# Editing a minibinder against an HxlR family regulator

The target is an HxlR family transcriptional regulator from Limosilactobacillus.

Target sequence: MNQETNHGITYSLSLLRNGDYSKALFWLGVKPLDFDDLHELLTNISDNRLITIIEELQTKYLISPIKEAGCFVLTEGGQEFARLVMSLGVWGRQQMDENGGNNSVQVVLPDSSIGQKELLKYRNMVEQYI

Starting binder: SWTEEEIEAVREFREDLGAAFDAMFDQLEQGKQDFFDFIDNNPQLSDDQKEELKDEVQDFFDDMRDELQEIHEDWNAMFDRFEAIVARQ

Folding the sequences together gives this model.
Amino acid sequence: MNQETNHGITYSLSLLRNGDYSKALFWLGVKPLDFDDLHELLTNISDNRLITIIEELQTKYLISPIKEAGCFVLTEGGQEFARLVMSLGVWGRQQMDENGGNNSVQVVLPDSSIGQKELLKYRNMVEQYI
Amino acid sequence: SWTEEEIEAVREFREDLGAAFDAMFDQLEQGKQDFFDFIDNNPQLSDDQKEELKDEVQDFFDDMRDELQEIHEDWNAMFDRFEAIVARQ
């Protein structure tokens, strides 16, 4: 087992842990915004932190400035990333509606025939996510 | 300024995100119970080993649940700020 085969909870946490980046991309997915708009929406963010985030998002080709408006917009890549953030809500509603049947998302567990050595290995993997 | 359509979209996402967090909390609890069942049914573990592993599993899932709660509260604070902005426009 490795980190890429872990359960959907770990994946969802990694998307949300992007913190200020994920929040900025979410808001820009609603509409083009300028620096002051983003600063007002992102609670307790410093000017320097927001400048850094905007520079990094541009460097990663996730946002771009609009030449004539002073606002930022999502690129095609930025829209894909923002859709991942938005899909958590849709995923959660679908899970709550369908949870009475089979669970389609599960924690990856060792086979019950696995010995103590493999259980300790699994324990060590779990500790890496804390 | 924010249009009614934009405000409704943000509010709908906030509701959807809340549902996603509720689902994640339920899945954490289910995963923990599945892990406990695996440990309890393992004939190669002593009673002392079972107890030690279950304590570590409990701590791991408690930490994950606390982190999910902190993330959810952080996003909700941002949405509360948005509501204040909209109320002033």

All structures and binding effects described here are computed, and none has been measured.

## Step 1: F35->I / E56->M / R81->N

In the starting binder, our first baseline, F35 lies against target Y122, E56 has no regular partner, and R81 touches target T43 and hydrogen-bonds to the backbone of target E40. Computed binding goes up, and this becomes the baseline. I35 meets target V126, M56 reaches target L119, and N81 keeps the hydrogen bond. Added nonpolar contact may explain the gain, though no edit is isolated.

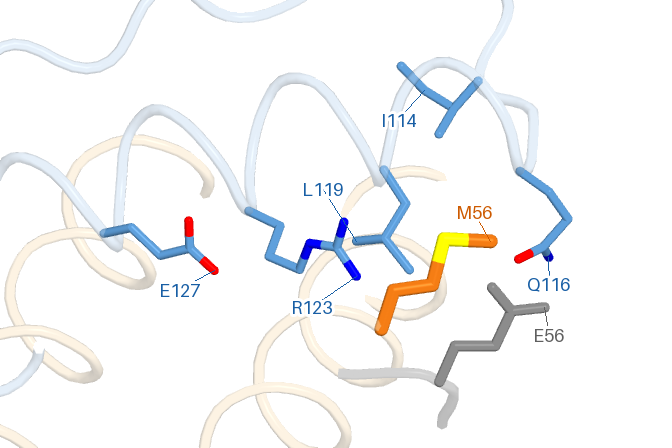
E56->M near target I114, L119 and R123, with the old side chain gray, the new one orange and target residues blue. Throughout, dashed lines are the polar contacts of just the one model drawn; the text follows the consensus of the predictions, so the two can differ.

## Step 2: F61->V / F82->W

On the binder's second helix, F61 touches target V126 and F82 touches target W27. The score is essentially unchanged, so the baseline stays. V61 loses contact, while W82 spans target W27 and L41. Either both edits are tolerated, or the larger ring offsets the loss.

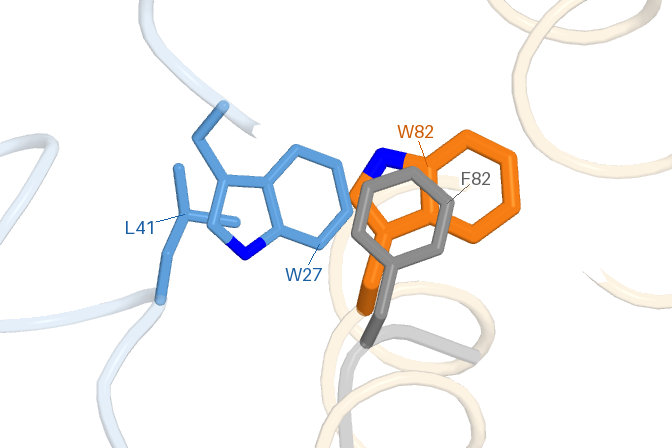
F82->W with target W27 and L41.

## Step 3: D16->Q / W75->D

D16, on the first helix, touches target G89 and forms a salt bridge with target R93; W75 sits among target L16, S22, K23 and F26. The variant is far less likely to bind, by the model, and is dropped. The binder shifts, Q16 disengages, and D75 only grazes target K23. A small carboxylate probably cannot replace an indole in this largely nonpolar site, and the lost salt bridge may add to the cost.

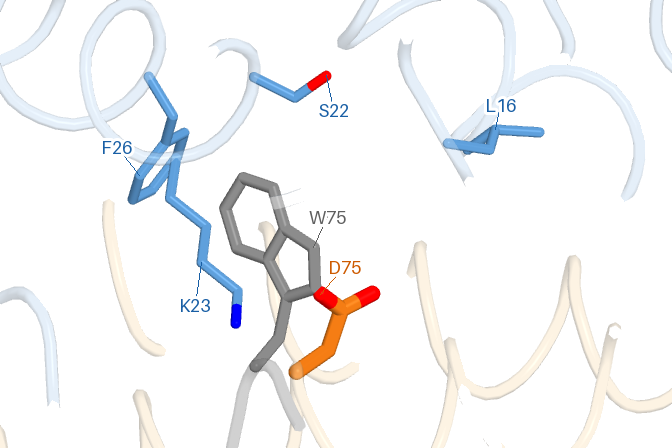
W75->D with target L16, S22, K23 and F26.

## Step 4: A23->K / F82->P

A23 nestles against target W91 and Q95, and F82 against target W27. This pair is expected to hurt badly and is discarded. The model cannot place the binder reliably. Lysine may crowd the alanine's space, while proline removes a ring and probably disrupts the second helix.

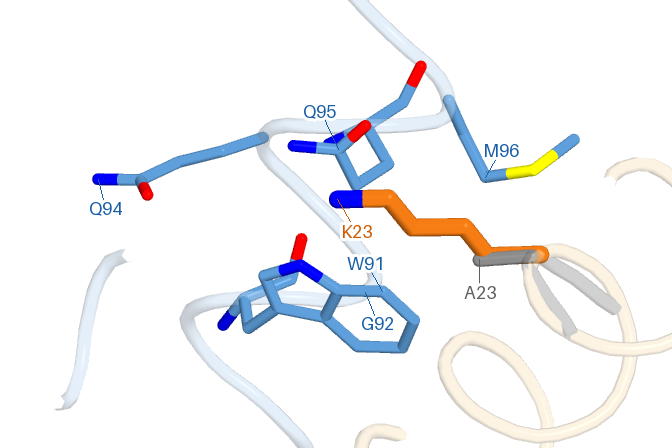
A23->K laid onto the baseline's pose, near target W91, Q95 and M96.

## Step 5: F13->L / L28->Y / V57->A

F13 covers target F26, V85 and M86, L28 touches target I9, and V57 has no lasting partner. The result is inferior by the score, and the baseline holds. In a shifted pose, L13 loses target V85, Y28 keeps target I9, and A57 brushes target Y122. Leucine may fill that hydrophobic patch less well than phenylalanine.

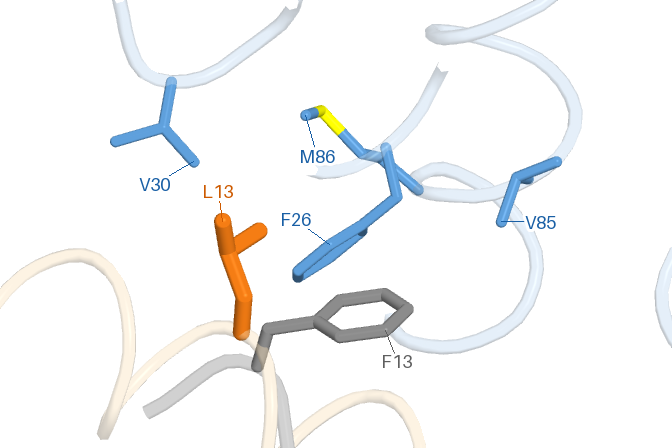
F13->L with target F26, V30, V85 and M86.

## Step 6: V10->K / L28->S / F60->Y

All three old side chains make nonpolar contacts: V10 with target W27 and V30, L28 with target I9, and F60 with target V126. Computed binding goes down steeply, and the edits are rejected. No dependable complex emerges. Each edit brings a polar group to a greasy contact, where shedding water would be costly.

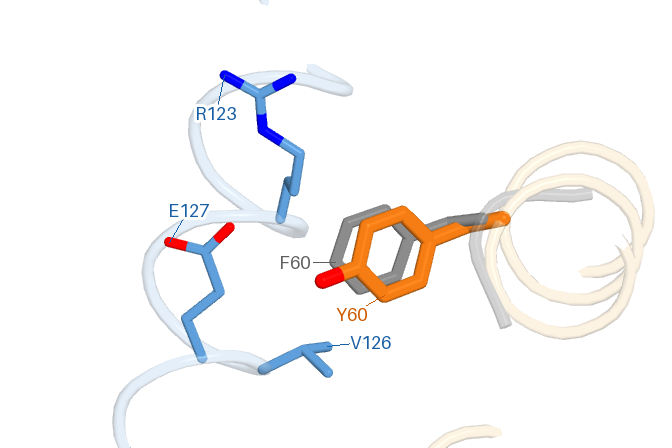
F60->Y laid onto the baseline's pose, near target R123, V126 and E127.

## Step 7: I39->F / E67->D / A77->I

I39 makes no regular target contact, E67 touches target L13 and pairs with target R17, and A77 skims target T43. These edits are expected to hurt and are not kept. F39 and I77 gain nothing, and the shorter D67 retains the salt bridge but misses target L13. Binder contacts with target L119 and V126 also lapse, so the cost may be spread out.

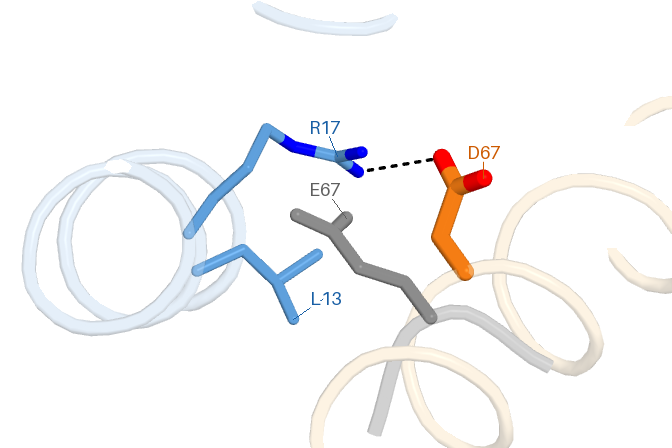
E67->D with target L13 and R17.

## Step 8: V10->W / I71->V

V10 rests against target W27 and V30, and I71 against target L16 and R17. By the score this design is far inferior, leaving the baseline in place. Its position on the target is uncertain. Tryptophan may be too bulky for the valine's site, and shortening I71 could leave a gap.

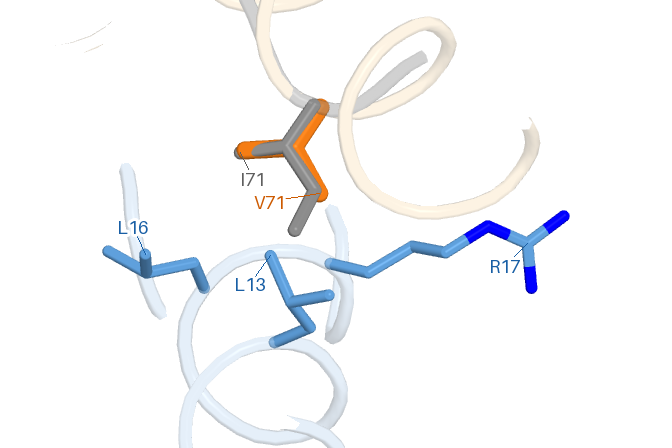
I71->V with target L13, L16 and R17.

## Step 9: F38->I / E52->V / M78->H

F38 contacts target L109, E52 brushes target I114, and M78 lies against target K23 and W27. The model finds binding much less likely, so nothing carries forward. I38 and V52 lack partners. H78 keeps methionine's neighbors and adds hydrogen bonds to target W27 and the backbone of target L41. Those bonds may not repay the cost of burying a polar ring.

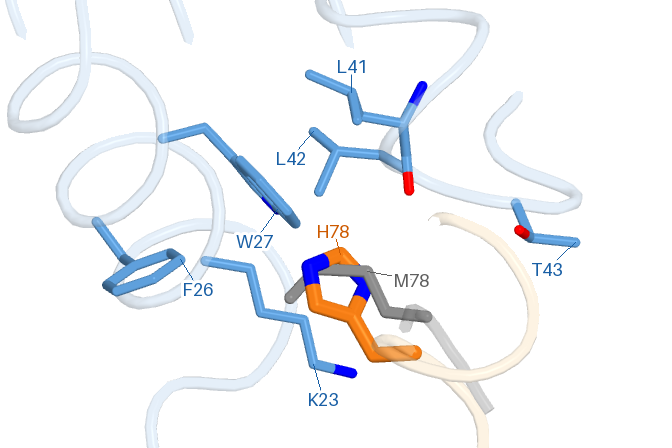
M78->H with target K23, W27 and L41.

## Step 10: Q30->S / F61->Y / F82->D

Q30 has no persistent partner, while F61 and F82 meet target V126 and W27, respectively. Computed binding goes down sharply, and the baseline stands. The model settles on no trustworthy arrangement. D82 is a plausible culprit, since it offers a charge to an aromatic surface close to the acidic target E40.

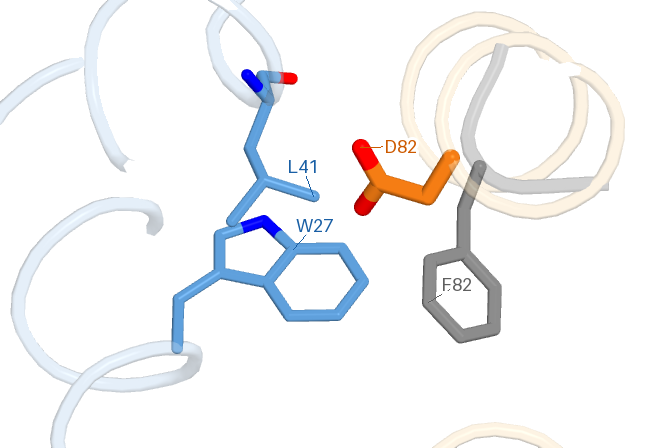
F82->D laid onto the baseline's pose, with target W27 and L41.

## Step 11: D26->T / F61->M / M78->L

D26 grazes target M96 and N99, F61 touches target V126, and M78 contacts target K23 and W27. The combination is expected to hurt considerably and is set aside. T26 and M61 disengage; L78 keeps its neighbors, but binder F79 loses target W27. Branched leucine may fit less well than flexible methionine, although these contacts hardly explain so large a drop.

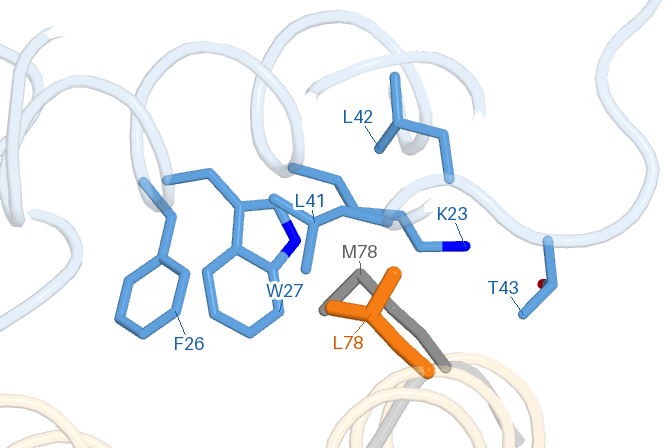
M78->L with target K23, F26 and W27.

## Step 12: F13->M / F21->V / M78->L

F13 lies on target F26, V85 and M86, F21 on target L16, and M78 on target K23 and W27. Binding is less likely, by the model, and the baseline remains. M13 trades target V85 for V30, V21 falls short of target L16, and L78 again keeps its partners. Losing two aromatic rings probably loosens the first helix's fit.

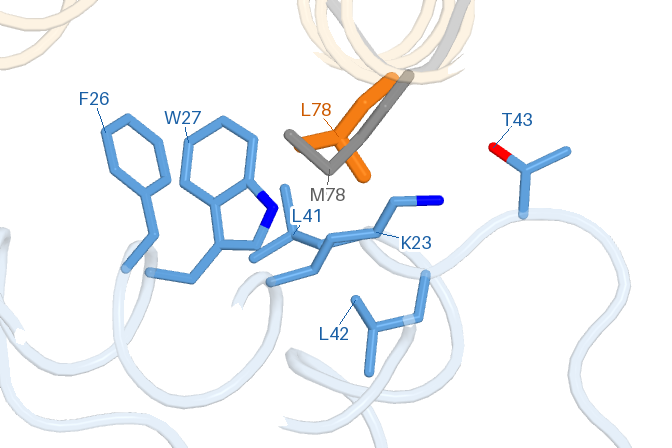
M78->L beside target K23, W27 and L41.

## Step 13: D26->G / F61->L / F82->M

D26 lightly touches target M96 and N99, F61 meets target V126, and F82 meets target W27. The variant is inferior by the score and goes no further. G26 has no partner, L61 skims target I130, and M82 stays on target W27. Glycine may destabilize the helix, and methionine may match the indole less well than a ring does.

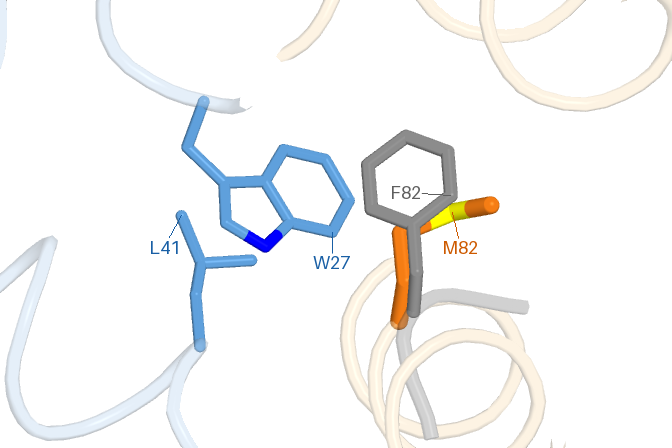
F82->M with target W27 and L41.

## Step 14: E6->P / F60->L / F61->Y

E6 touches target V30 and forms a salt bridge with target K31, while F60 and F61 share target V126. Computed binding goes down, so these edits are left behind. The binder moves: P6 merely brushes target V30, L60 meets target E118 and Y122, and Y61 disengages. Losing the salt bridge plausibly contributes.

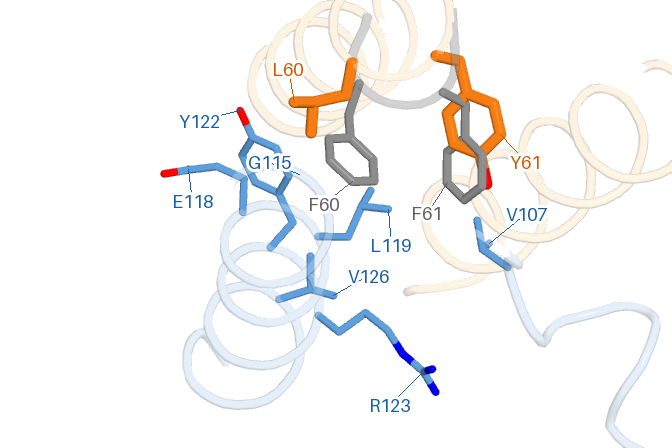
F60->L / F61->Y near target E118, Y122 and V126.

## Step 15: D16->M / A19->P / F38->Y

D16 touches target G89 and pairs with target R93, A19 skims target G92, R93 and M96, and F38 contacts target L109. The set is expected to hurt, and the baseline is retained. M16, P19 and Y38 meet target V90, R93 and Y122, respectively, but the salt bridge is gone. Binder A20 and A23 also leave target W91, perhaps because proline distorts their helix.

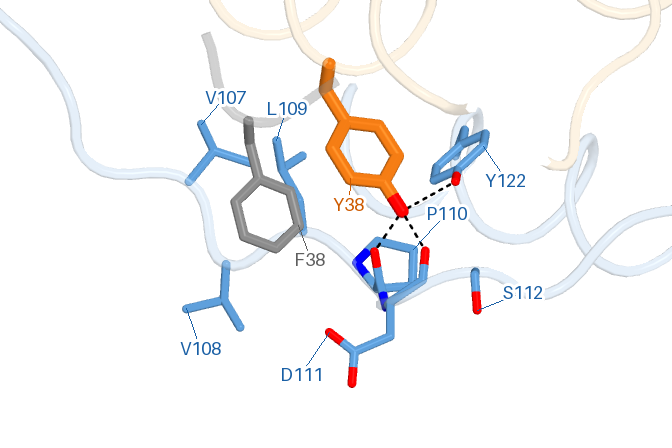
F38->Y near target V107, L109 and Y122.

## Step 16: A19->L / F38->V

A19 makes only glancing contact with target G92, R93 and M96, and F38 leans on target L109. Computed binding holds about level, so the baseline is unchanged. L19 engages alanine's neighbors more fully, and binder E15 pairs with target R93. V38 only brushes target Y122, and contacts from binder M56 and F61 lapse. Gains and losses may cancel.

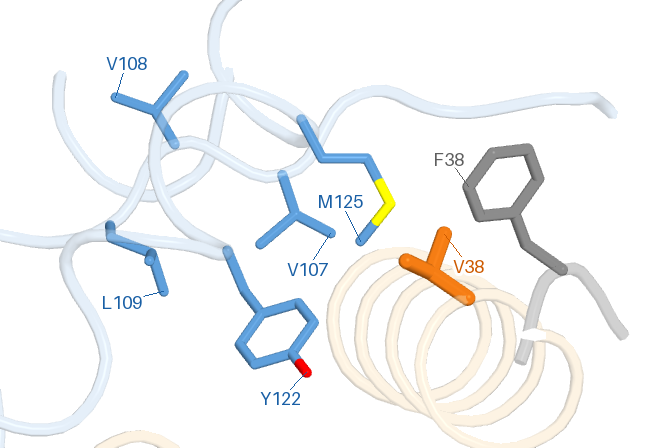
F38->V near target L109, Y122 and M125.

## Step 17: N42->H / N81->Q

N42, in a binder loop, has no regular partner, and N81 hydrogen-bonds to the backbone of target E40. By the model, the variant is less likely to bind, and it is not adopted. H42 remains unengaged, while Q81 touches target T43 but loses the hydrogen bond. Length alone is an unlikely explanation, since the original arginine made that bond too; the amide's placement may matter.

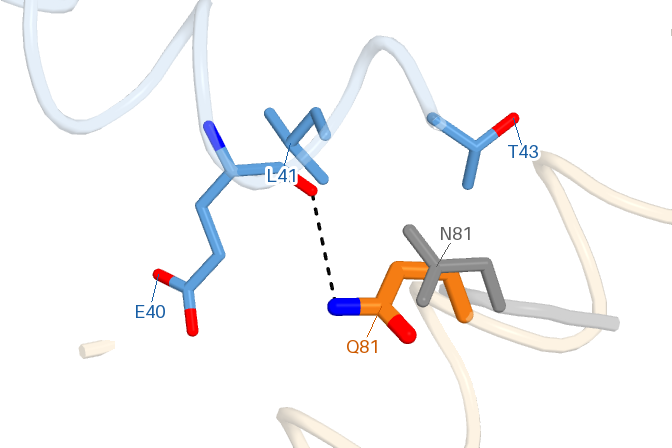
N81->Q with target E40, L41 and T43.

## Step 18: A20->I / Q30->D / E52->Q

A20 fits against target L88 and W91, Q30 has no lasting contact, and E52 grazes target I114. The score marks this design as inferior, so it is dropped. D30 and Q52 lack partners, and I20 only skims target L88 and G89. Binder A23 and M24 both lose target W91, suggesting that the branched side chain props the helix away.

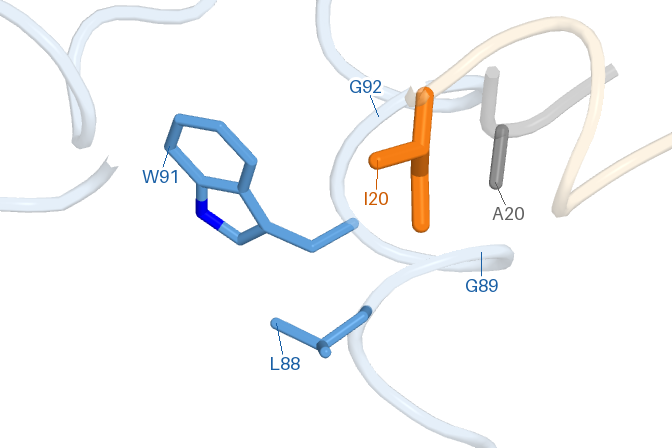
A20->I with target L88, G89 and W91.

## Step 19: A9->F / A19->Y

On the first helix, A9 has no consistent partner, and A19 just reaches target G92, R93 and M96. The pair is expected to help and becomes the baseline. F9 joins binder F13 on target F26 and M86 and also reaches target V30, while Y19 lies across target G92, R93 and M96. Both rings probably cover surface that alanine leaves open. Leucine made similar contacts at position 19 without a net gain, so F9 may matter more, but neither edit is tested alone.

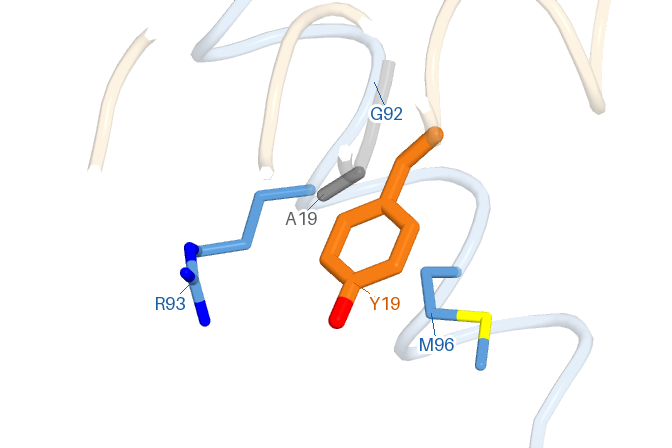
A19->Y with target G92, R93 and M96.

## The resulting design

The best design overall carries A9->F / A19->Y / F35->I / E56->M / R81->N. It is far superior to the start by the score, and its interface is predicted with confidence.

Final binder: SWTEEEIEFVREFREDLGYAFDAMFDQLEQGKQDIFDFIDNNPQLSDDQKEELKDMVQDFFDDMRDELQEIHEDWNAMFDNFEAIVARQ

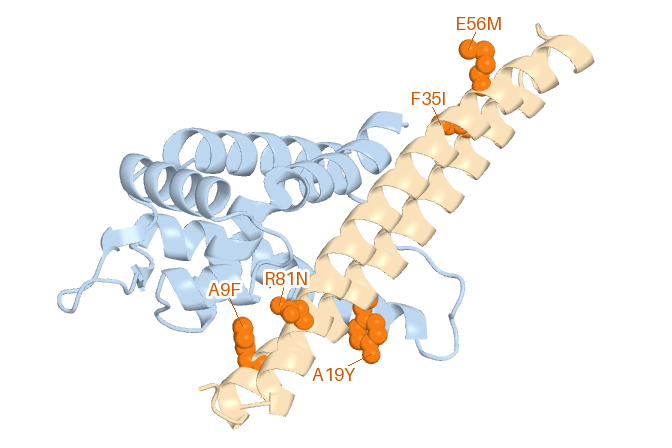
The whole final complex, with the target pale blue, the binder pale orange and side chains that differ from the start as orange spheres.

## What this target wants

The predictions favor two helices presenting a broad hydrophobic face, though the grouped edits make individual preferences inferences. Aromatic binder residues F9, F13, W75, F79 and F82 cover the surface around target F26, W27 and M86, with W2 beside them and Y19 over target R93 and M96. Tryptophan also appears acceptable at binder position 82. Elsewhere, fit seems to matter more than bulk: valine at binder position 10, methionine at 78, and alanines at 20 and 23 against target W91. Binder F21 and I71 supply nonpolar contact with target L16, as M24 and L28 do with target I9.

Around this face, the models favor binder E6, D16 and E67 opposite target K31, R93 and R17, and a hydrogen-bond donor at binder position 81 for the backbone of target E40. Binder D74 and R88 add salt bridges to target K23 and E40. Contacts from binder F38 and F61 seem more negotiable.

The predictions argue against proline within the helices, polar or charged groups on the hydrophobic face, smaller replacements for the central aromatics, and extra bulk where small residues already fit closely.